# Fitting a helical minibinder to Cas2

A tyrosine lies on a face of beta strands, offering a partner both a broad ring to rest against and a hydroxyl to hydrogen-bond with. It belongs to our target, the bacterial CRISPR-associated endoribonuclease Cas2.

Here is the target: MLVIITYDVNVTSQGGARRLRKVSKACQNYGQRVQNSVFECVLDSTQLKQLKIQLTEIIDQDKDSLRFYNLGKNYKTKVDHIGVNNSYDIDEPLIF

And here is our starting binder, 79 residues long: SRKAREEMKDILRNAVIILSMIVVHAGGRPEDRAILEKHRGQLQNVLDHANMKEMYAYLWQVIGAIIQIPRDDFRRKNQ

In silico complex, binder last:
Amino acid sequence: MLVIITYDVNVTSQGGARRLRKVSKACQNYGQRVQNSVFECVLDSTQLKQLKIQLTEIIDQDKDSLRFYNLGKNYKTKVDHIGVNNSYDIDEPLIF
Amino acid sequence: SRKAREEMKDILRNAVIILSMIVVHAGGRPEDRAILEKHRGQLQNVLDHANMKEMYAYLWQVIGAIIQIPRDDFRRKNQ
């Protein structure tokens, strides 16, 4: 299934750049980075569950936000969110 | 492949569904609804006539809106 992952993080905050690098490395095991903090992944449901667990351990849930847009066949859970819904430090439009 | 093409069409339909949910969640503002209606108006023509490259380009336009509308909504609420 195709999943778009967005990660909102303040890279100038303590540990922010390190967390982004770790999130990027984890997401790129299943796909590609299409912007600084936007990832296109192709994975199955088991891999997505494992990736969510891994990313949850990397992010700071008090400061960071992850969003998962599932474009695959199962439409019942199309959007998932982990972390705070406050992502004012990322202002990165899609260029494609 | 025919299977890959049908999977892309499903992805396009889902992206537009997700965009509609995003627009509703962001308050259904006229500018956001206009973006949604533009993509909804184009969807059937893309499904019927577009090649894989064109379908992928359309997909990323829709994903761009999915990402940007929540950002704009958040910034507006925190002015």
């Amino acid at each position: 299934m195709l999943v778009i992952i967005t990660y909102d993080v303040n890279v100038t905050s303590q540990g922010g750049a390190r967390r982004l690098r770790k999130v990027s490395k984890a997401c790129q095991n299943y796909g590609q980075r299409v912007q600084n903090s936007v990832f296109e992944c192709v994975l199955d449901s088991t891999q997505l569950k494992q990736l969510k667990i891994q990313l949850t351990e990397i992010i700071d849930q008090d400061k960071d936000s992850l969003r998962f847009y599932n474009l695959g066949k199962n439409y019942k859970t199309k959007v998932d969110h982990i972390g705070v819904n406050n992502s004012y430090d990322i202002d990165e439009p899609l260029i494609f | 492949s025919r299977k890959a093409r049908e999977e892309m069409k499903d992805i396009l339909r889902n992206a537009v569904i997700i965009l509609s949910m995003i627009v509703v969640h962001a308050g259904g503002r006229p500018e956001d609804r206009a973006i949604l209606e533009k993509h909804r108006g184009q969807l059937q023509n893309v499904l019927d006539h577009a090649n894989m490259k064109e379908m992928y380009a359309y997909l990323w336009q829709v994903i761009g809106a999915i990402i940007q509308i929540p950002r704009d909504d958040f910034r507006r609420k925190n002015q």

That tyrosine is Tyr69. The binder's first helix lies along the target's Tyr69, Leu71 and Lys78, while its third helix reaches across to the target's Ile4, Val34, Val38 and Glu40. Every structure and binding effect we discuss comes from a prediction model, with no laboratory measurement behind it. Each mutant makes its swaps in the binder, starting from the best design so far.

## 1. Trp60→Val

We examine binding for Trp60→Val, and the predicted result is a loss relative to the start. The tryptophan covers the target's Ile4, Val34 and Glu40. Valine is probably too small to span that patch, though the mutant has no reliable placement to confirm this. We keep tryptophan.

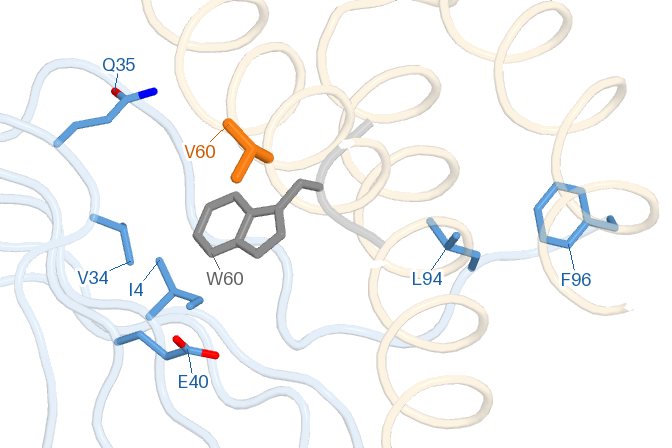
Trp60→Val, with the old side chain gray, the new one orange, and target residues including Ile4, Val34 and Glu40 blue. In every panel, a dashed line is a polar contact in that particular model; the text counts only contacts that most of the models share.

## 2. Ile63→Ser and Ile67→Val

With Ile63→Ser and Ile67→Val, predicted affinity decreases. The binder's Ile63 rests on the target's Ile4 and Leu71, and its Ile67 on the target's Val38. The new contacts are uncertain, but both swaps remove hydrophobic surface, so either could be responsible. Neither is kept.

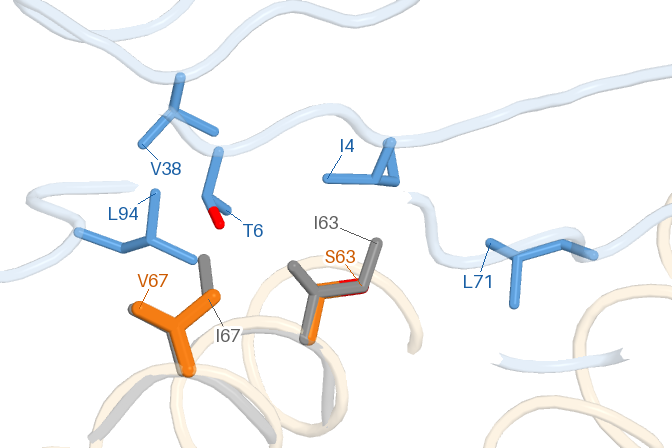
Ile63→Ser and Ile67→Val, overlaid on the earlier pose near target Ile4, Val38 and Leu71.

## 3. Ile22→Val and Ile63→Met

Ile22→Val with Ile63→Met is expected to leave the binder better able to bind. Position 22 lets go of the target's Tyr69, while Met63 picks up that ring and still touches the target's Ile4. The binder's Trp60 also gains the target's Val38. Flexible methionine may fit this surface better, although we cannot separate the two swaps. Both carry forward.

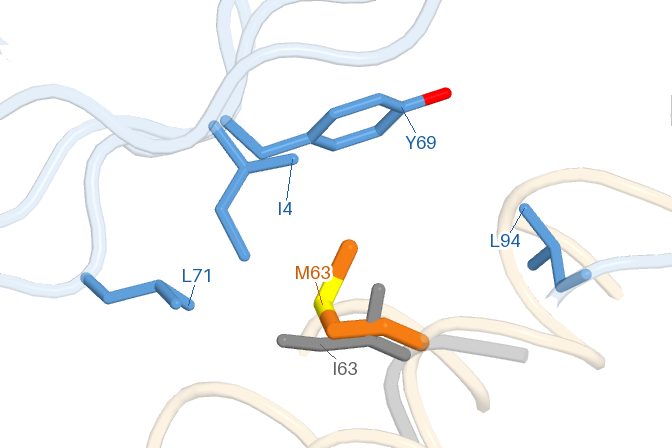
Ile63→Met among target Ile4, Tyr69 and Leu71.

## 4. Ile66→Val

Modeling suggests that, upon Ile66→Val, the binder gains affinity. Both side chains lean on the target's Tyr69, so the contacts do not explain the gain. Perhaps the smaller one sits more comfortably against the ring. Valine joins the best design so far.

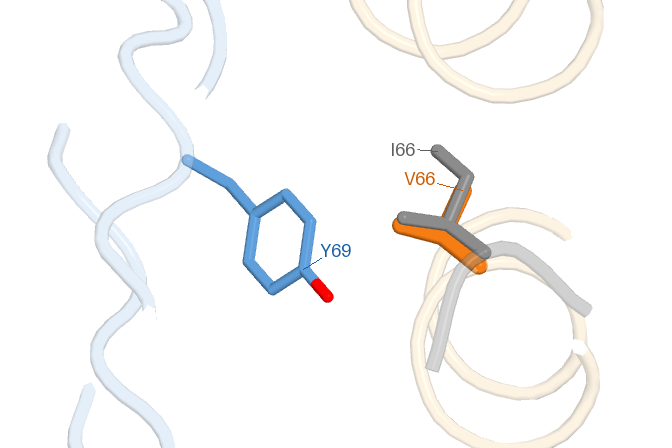
Ile66→Val beside target Tyr69.

## 5. Asp10→Gln, Ile18→Val and Val66→Thr

What Asp10→Gln, Ile18→Val and Val66→Thr do to predicted binding is essentially nothing. Gln10 makes fuller contact with the target's Lys73, Val18 gives up the target's Lys78 and Val79, and Thr66 stays on the target's Tyr69. Elsewhere, the binder's Arg71 loses a salt bridge to the target's Asp8. Gains and losses may cancel, and we keep none of these swaps.

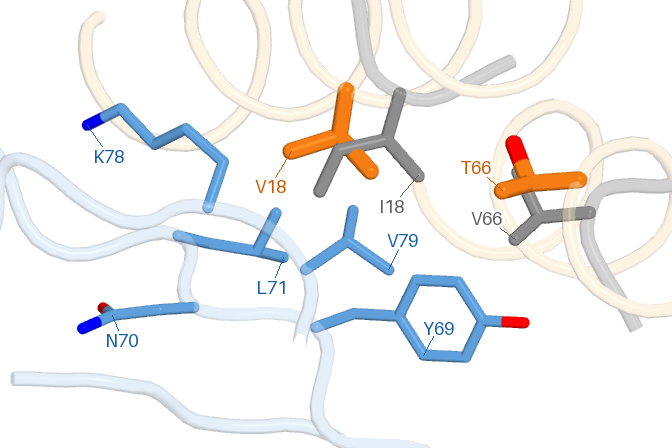
Ile18→Val and Val66→Thr near target Tyr69, Leu71, Lys78 and Val79.

## 6. Asn14→Ile, Tyr56→Lys and Pro70→Ile

Asn14→Ile, Tyr56→Lys and Pro70→Ile leave us with a much weaker predicted binder. Beforehand, Asn14 hydrogen-bonds to the target's Lys78 and to its backbone at Leu71 and Gly72. Tyr56 bonds to the target's Glu40, and Pro70 touches the target's Tyr88. An isoleucine side chain cannot replace asparagine's hydrogen bonds, which is one plausible cause, but we have three swaps and no dependable structure. We drop them all.

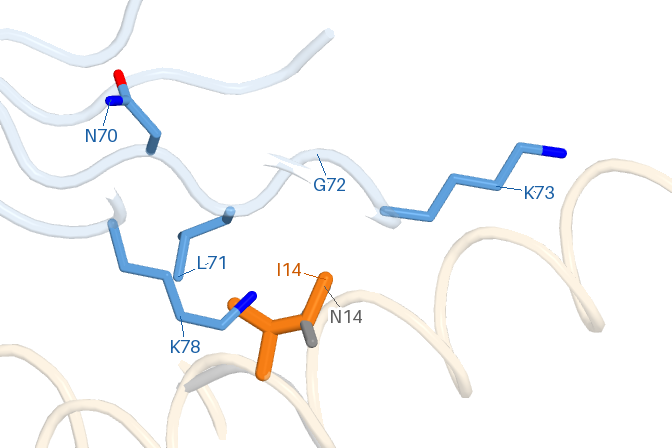
Asn14→Ile, overlaid on the earlier pose near target Leu71, Gly72 and Lys78.

## 7. Val66→Arg

We look at binding for Val66→Arg, and the computed result is a large loss. Valine sits against the target's Tyr69, while the mutant finds no convincing arrangement. A long, charged side chain probably cannot fit here, so valine stays.

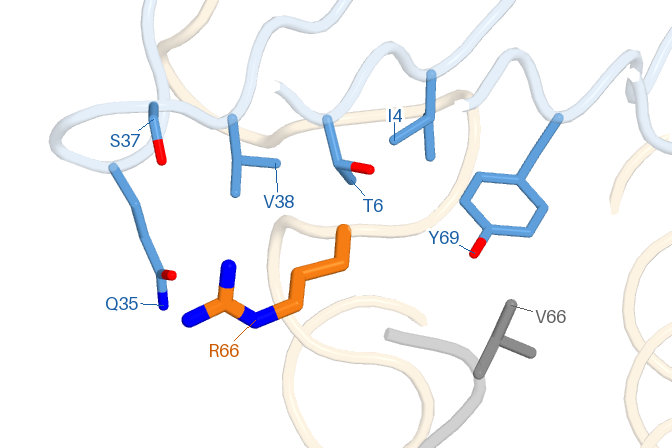
Val66→Arg, overlaid on the earlier pose near target Ile4, Val38 and Tyr69.

## 8. Trp60→Met

The Trp60→Met mutant's predicted affinity falls sharply. Tryptophan spans the target's Ile4, Val34, Val38 and Glu40, and methionine retains only Val34. The binder also shifts, losing contacts with the target's Leu71 and Tyr88. Hydrophobicity alone seems insufficient without the broad ring, which we keep.

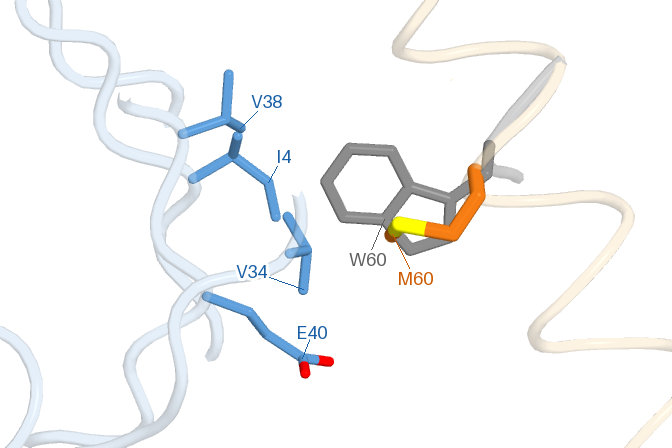
Trp60→Met beside target Ile4, Val34, Val38 and Glu40.

## 9. Met63→Lys

Met63→Lys is expected to leave the binder far less able to bind. Methionine nestles among the target's Ile4, Tyr69 and Leu71. Lysine has similar reach, but would presumably bury a charge among those residues. Where the mutant sits is unresolved, and methionine remains.

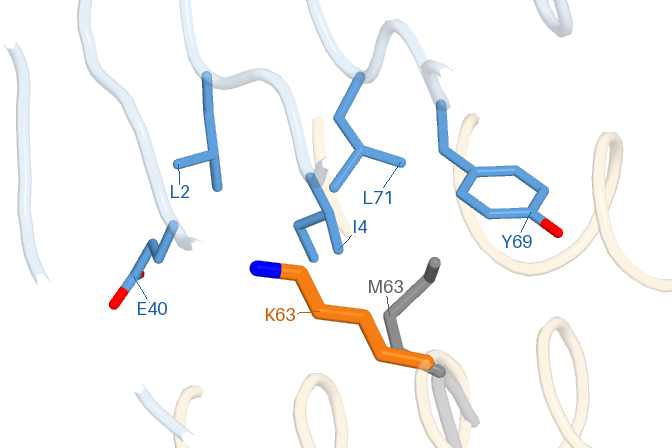
Met63→Lys, overlaid on the earlier pose near target Ile4, Tyr69 and Leu71.

## 10. Ala15→Ile, Pro70→Ile and Asp73→Glu

Upon Ala15→Ile, Pro70→Ile and Asp73→Glu, modeling suggests a large loss of affinity. Ala15 only grazes the target's Leu71. Pro70 rests on the target's Tyr88, which the binder's Asp73 just brushes. All three swaps add bulk and might crowd the interface, but no trustworthy complex emerges and we cannot single one out. None carries forward.

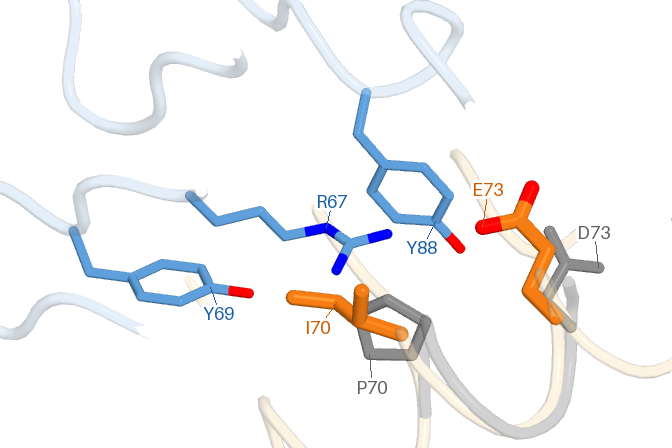
Pro70→Ile and Asp73→Glu, overlaid on the earlier pose near target Arg67, Tyr69 and Tyr88.

## 11. Trp60→His

What Trp60→His does to predicted binding is reduce it greatly. Histidine makes no lasting contact with the target, the binder moves, and its first helix loses contacts with the target's Leu71 and Lys78. This smaller, more polar ring apparently cannot cover tryptophan's patch, so we set it aside.

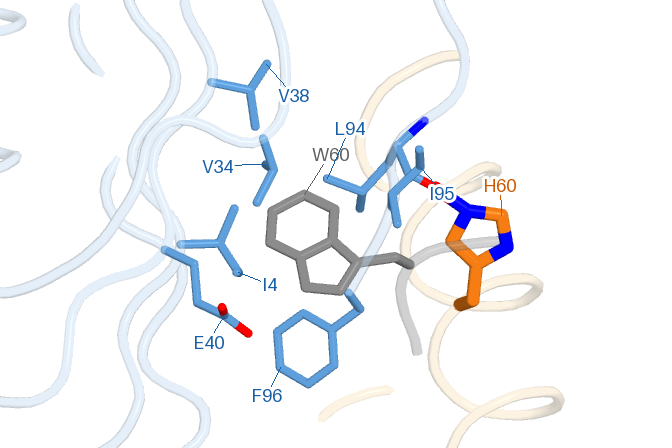
Trp60→His near target Ile4, Val34, Val38 and Glu40.

## 12. Ile11→Arg

Ile11→Arg leaves us with a stronger predicted binder. Arginine touches the target's Leu2 and Leu71 as isoleucine does, presumably through its hydrocarbon stem. Elsewhere, the binder's Trp60 gains a hydrogen bond to the target's Glu40, and its Asp10 settles against the target's Lys73, while its Ile18 leaves the target's Leu71. The benefit may therefore be indirect. We carry arginine forward.

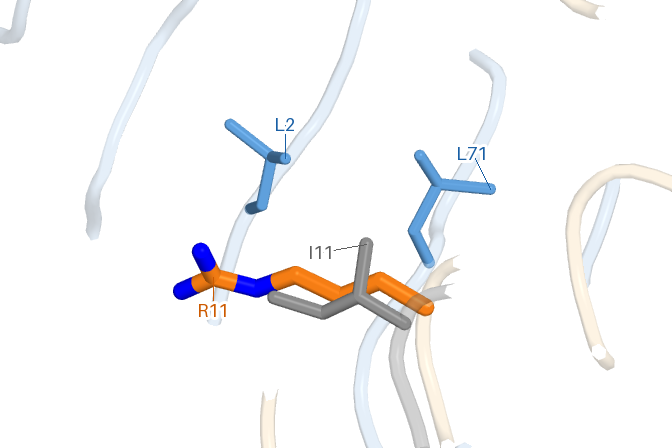
Ile11→Arg beside target Leu2 and Leu71.

## 13. Trp60→Tyr

We examine binding for Trp60→Tyr, and the prediction is a large loss against the best design so far. Tryptophan now both covers its hydrophobic patch and bonds to the target's Glu40. Tyrosine is also aromatic and can donate a hydrogen bond, yet the mutant has no well-defined position. The indole's particular shape seems to matter, and we retain it.

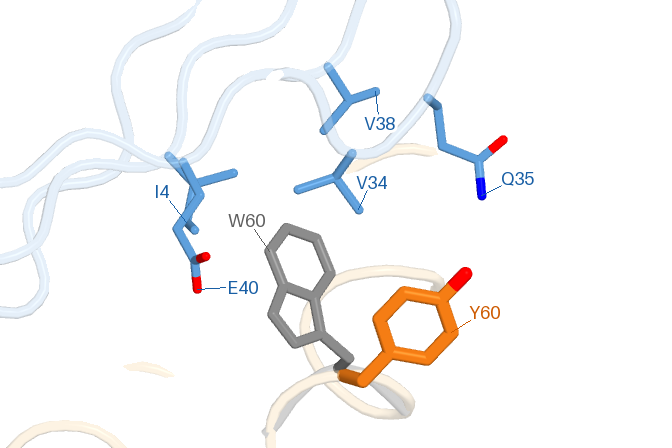
Trp60→Tyr, overlaid on the earlier pose near target Ile4, Val34, Val38 and Glu40.

## 14. Ile18→Arg and Met21→Trp

With Ile18→Arg and Met21→Trp, computed affinity drops steeply. Ile18 lies against the target's Tyr69, Lys78 and Val79, and Met21 against the target's Leu94 and Phe96. Arginine might bring positive charge too near that lysine, or tryptophan might be too bulky. The mutant's structure is too uncertain to tell, and both swaps are dropped.

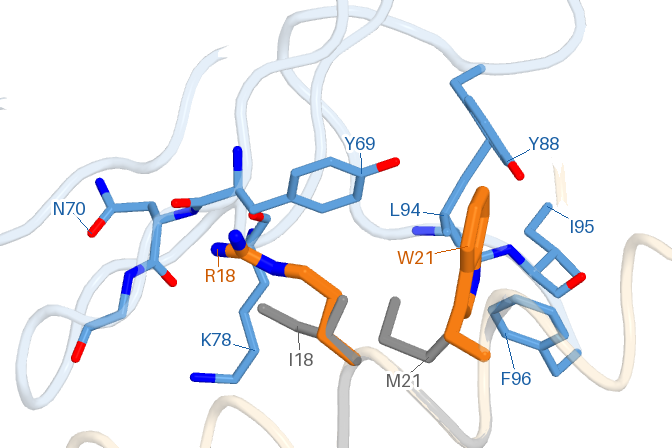
Ile18→Arg and Met21→Trp, overlaid on the earlier pose near target Tyr69, Lys78, Leu94 and Phe96.

## 15. Ser20→Glu, Met21→Glu and Pro70→Asp

Ser20→Glu, Met21→Glu and Pro70→Asp are expected to leave the binder better able to bind. Pro70 by now rests on the target's Arg67. Aspartate keeps that contact, makes it a salt bridge, and hydrogen-bonds to the target's Tyr69. Further along, the binder's Phe74 and Asn78 pick up the target's His81 and Asn85, respectively.

The glutamates touch little: Glu20 has no consistent partner, and Glu21 leaves the target's Leu94 and Phe96 to skim its Lys78 and Val79. Aspartate offers the most visible explanation, but no mutant isolates it. All three swaps carry forward.

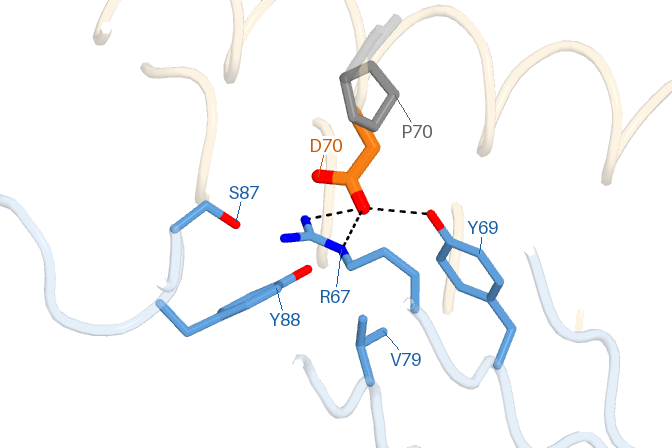
Pro70→Asp near target Arg67, Tyr69 and Tyr88.

## 16. Arg11→Ile

Modeling suggests that, upon Arg11→Ile, the binder retains about the same affinity. Isoleucine keeps the target's Leu2 and regains its Leu71, while the binder's Trp60 loses the hydrogen bond to the target's Glu40. These changes may offset each other, and arginine's earlier advantage seems to depend on the surrounding sequence. Arginine stays.

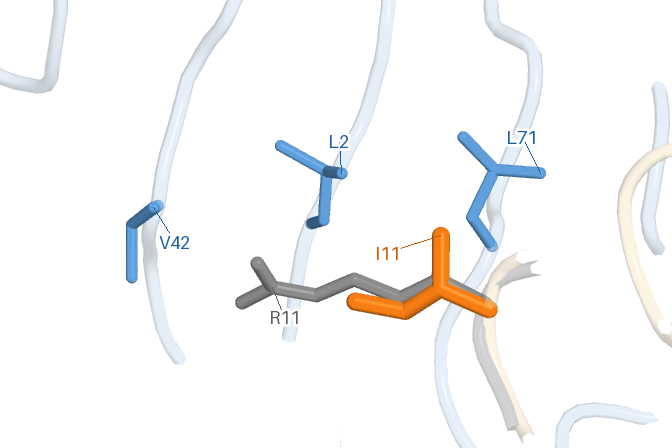
Arg11→Ile near target Leu2, Val42 and Leu71.

## What Cas2 asks of a binder

Here is the best design overall: SRKAREEMKDRLRNAVIILEEVVVHAGGRPEDRAILEKHRGQLQNVLDHANMKEMYAYLWQVMGAVIQIDRDDFRRKNQ

It carries Ile11→Arg, Ser20→Glu, Met21→Glu, Ile22→Val, Ile63→Met, Ile66→Val and Pro70→Asp. Its predicted binding is far better than the start's, and its interface is modeled with confidence.

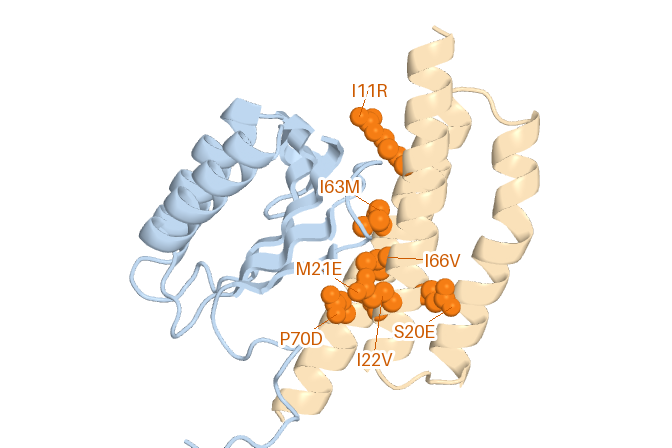
The final complex, with the target pale blue, the binder pale orange, and side chains that differ from the start as orange spheres.

The predictions favor a hydrophobic center on the binder's third helix. Position 60 calls for tryptophan over the target's Ile4, Val34, Val38 and Glu40; valine, methionine, histidine and tyrosine all fall short. Methionine at 63 suits the target's Ile4, Tyr69 and Leu71, and compact valine at 66 is preferred to isoleucine against that same tyrosine.

Around this center, the favored designs keep hydrophobic Ile18 on the target's Tyr69, Asn14 bonded to the target's backbone, and Tyr56 bonded to the target's Glu40. The best adds Asp70, paired with the target's Arg67 and Tyr69. These positions change only alongside others, so their individual roles are less certain. Position 11 accepts either arginine or isoleucine.

Above all, the predictions advise against shrinking Trp60 or putting a positive charge at 63 or 66. They favor keeping charges toward the rim, where water or a complementary target residue can meet them.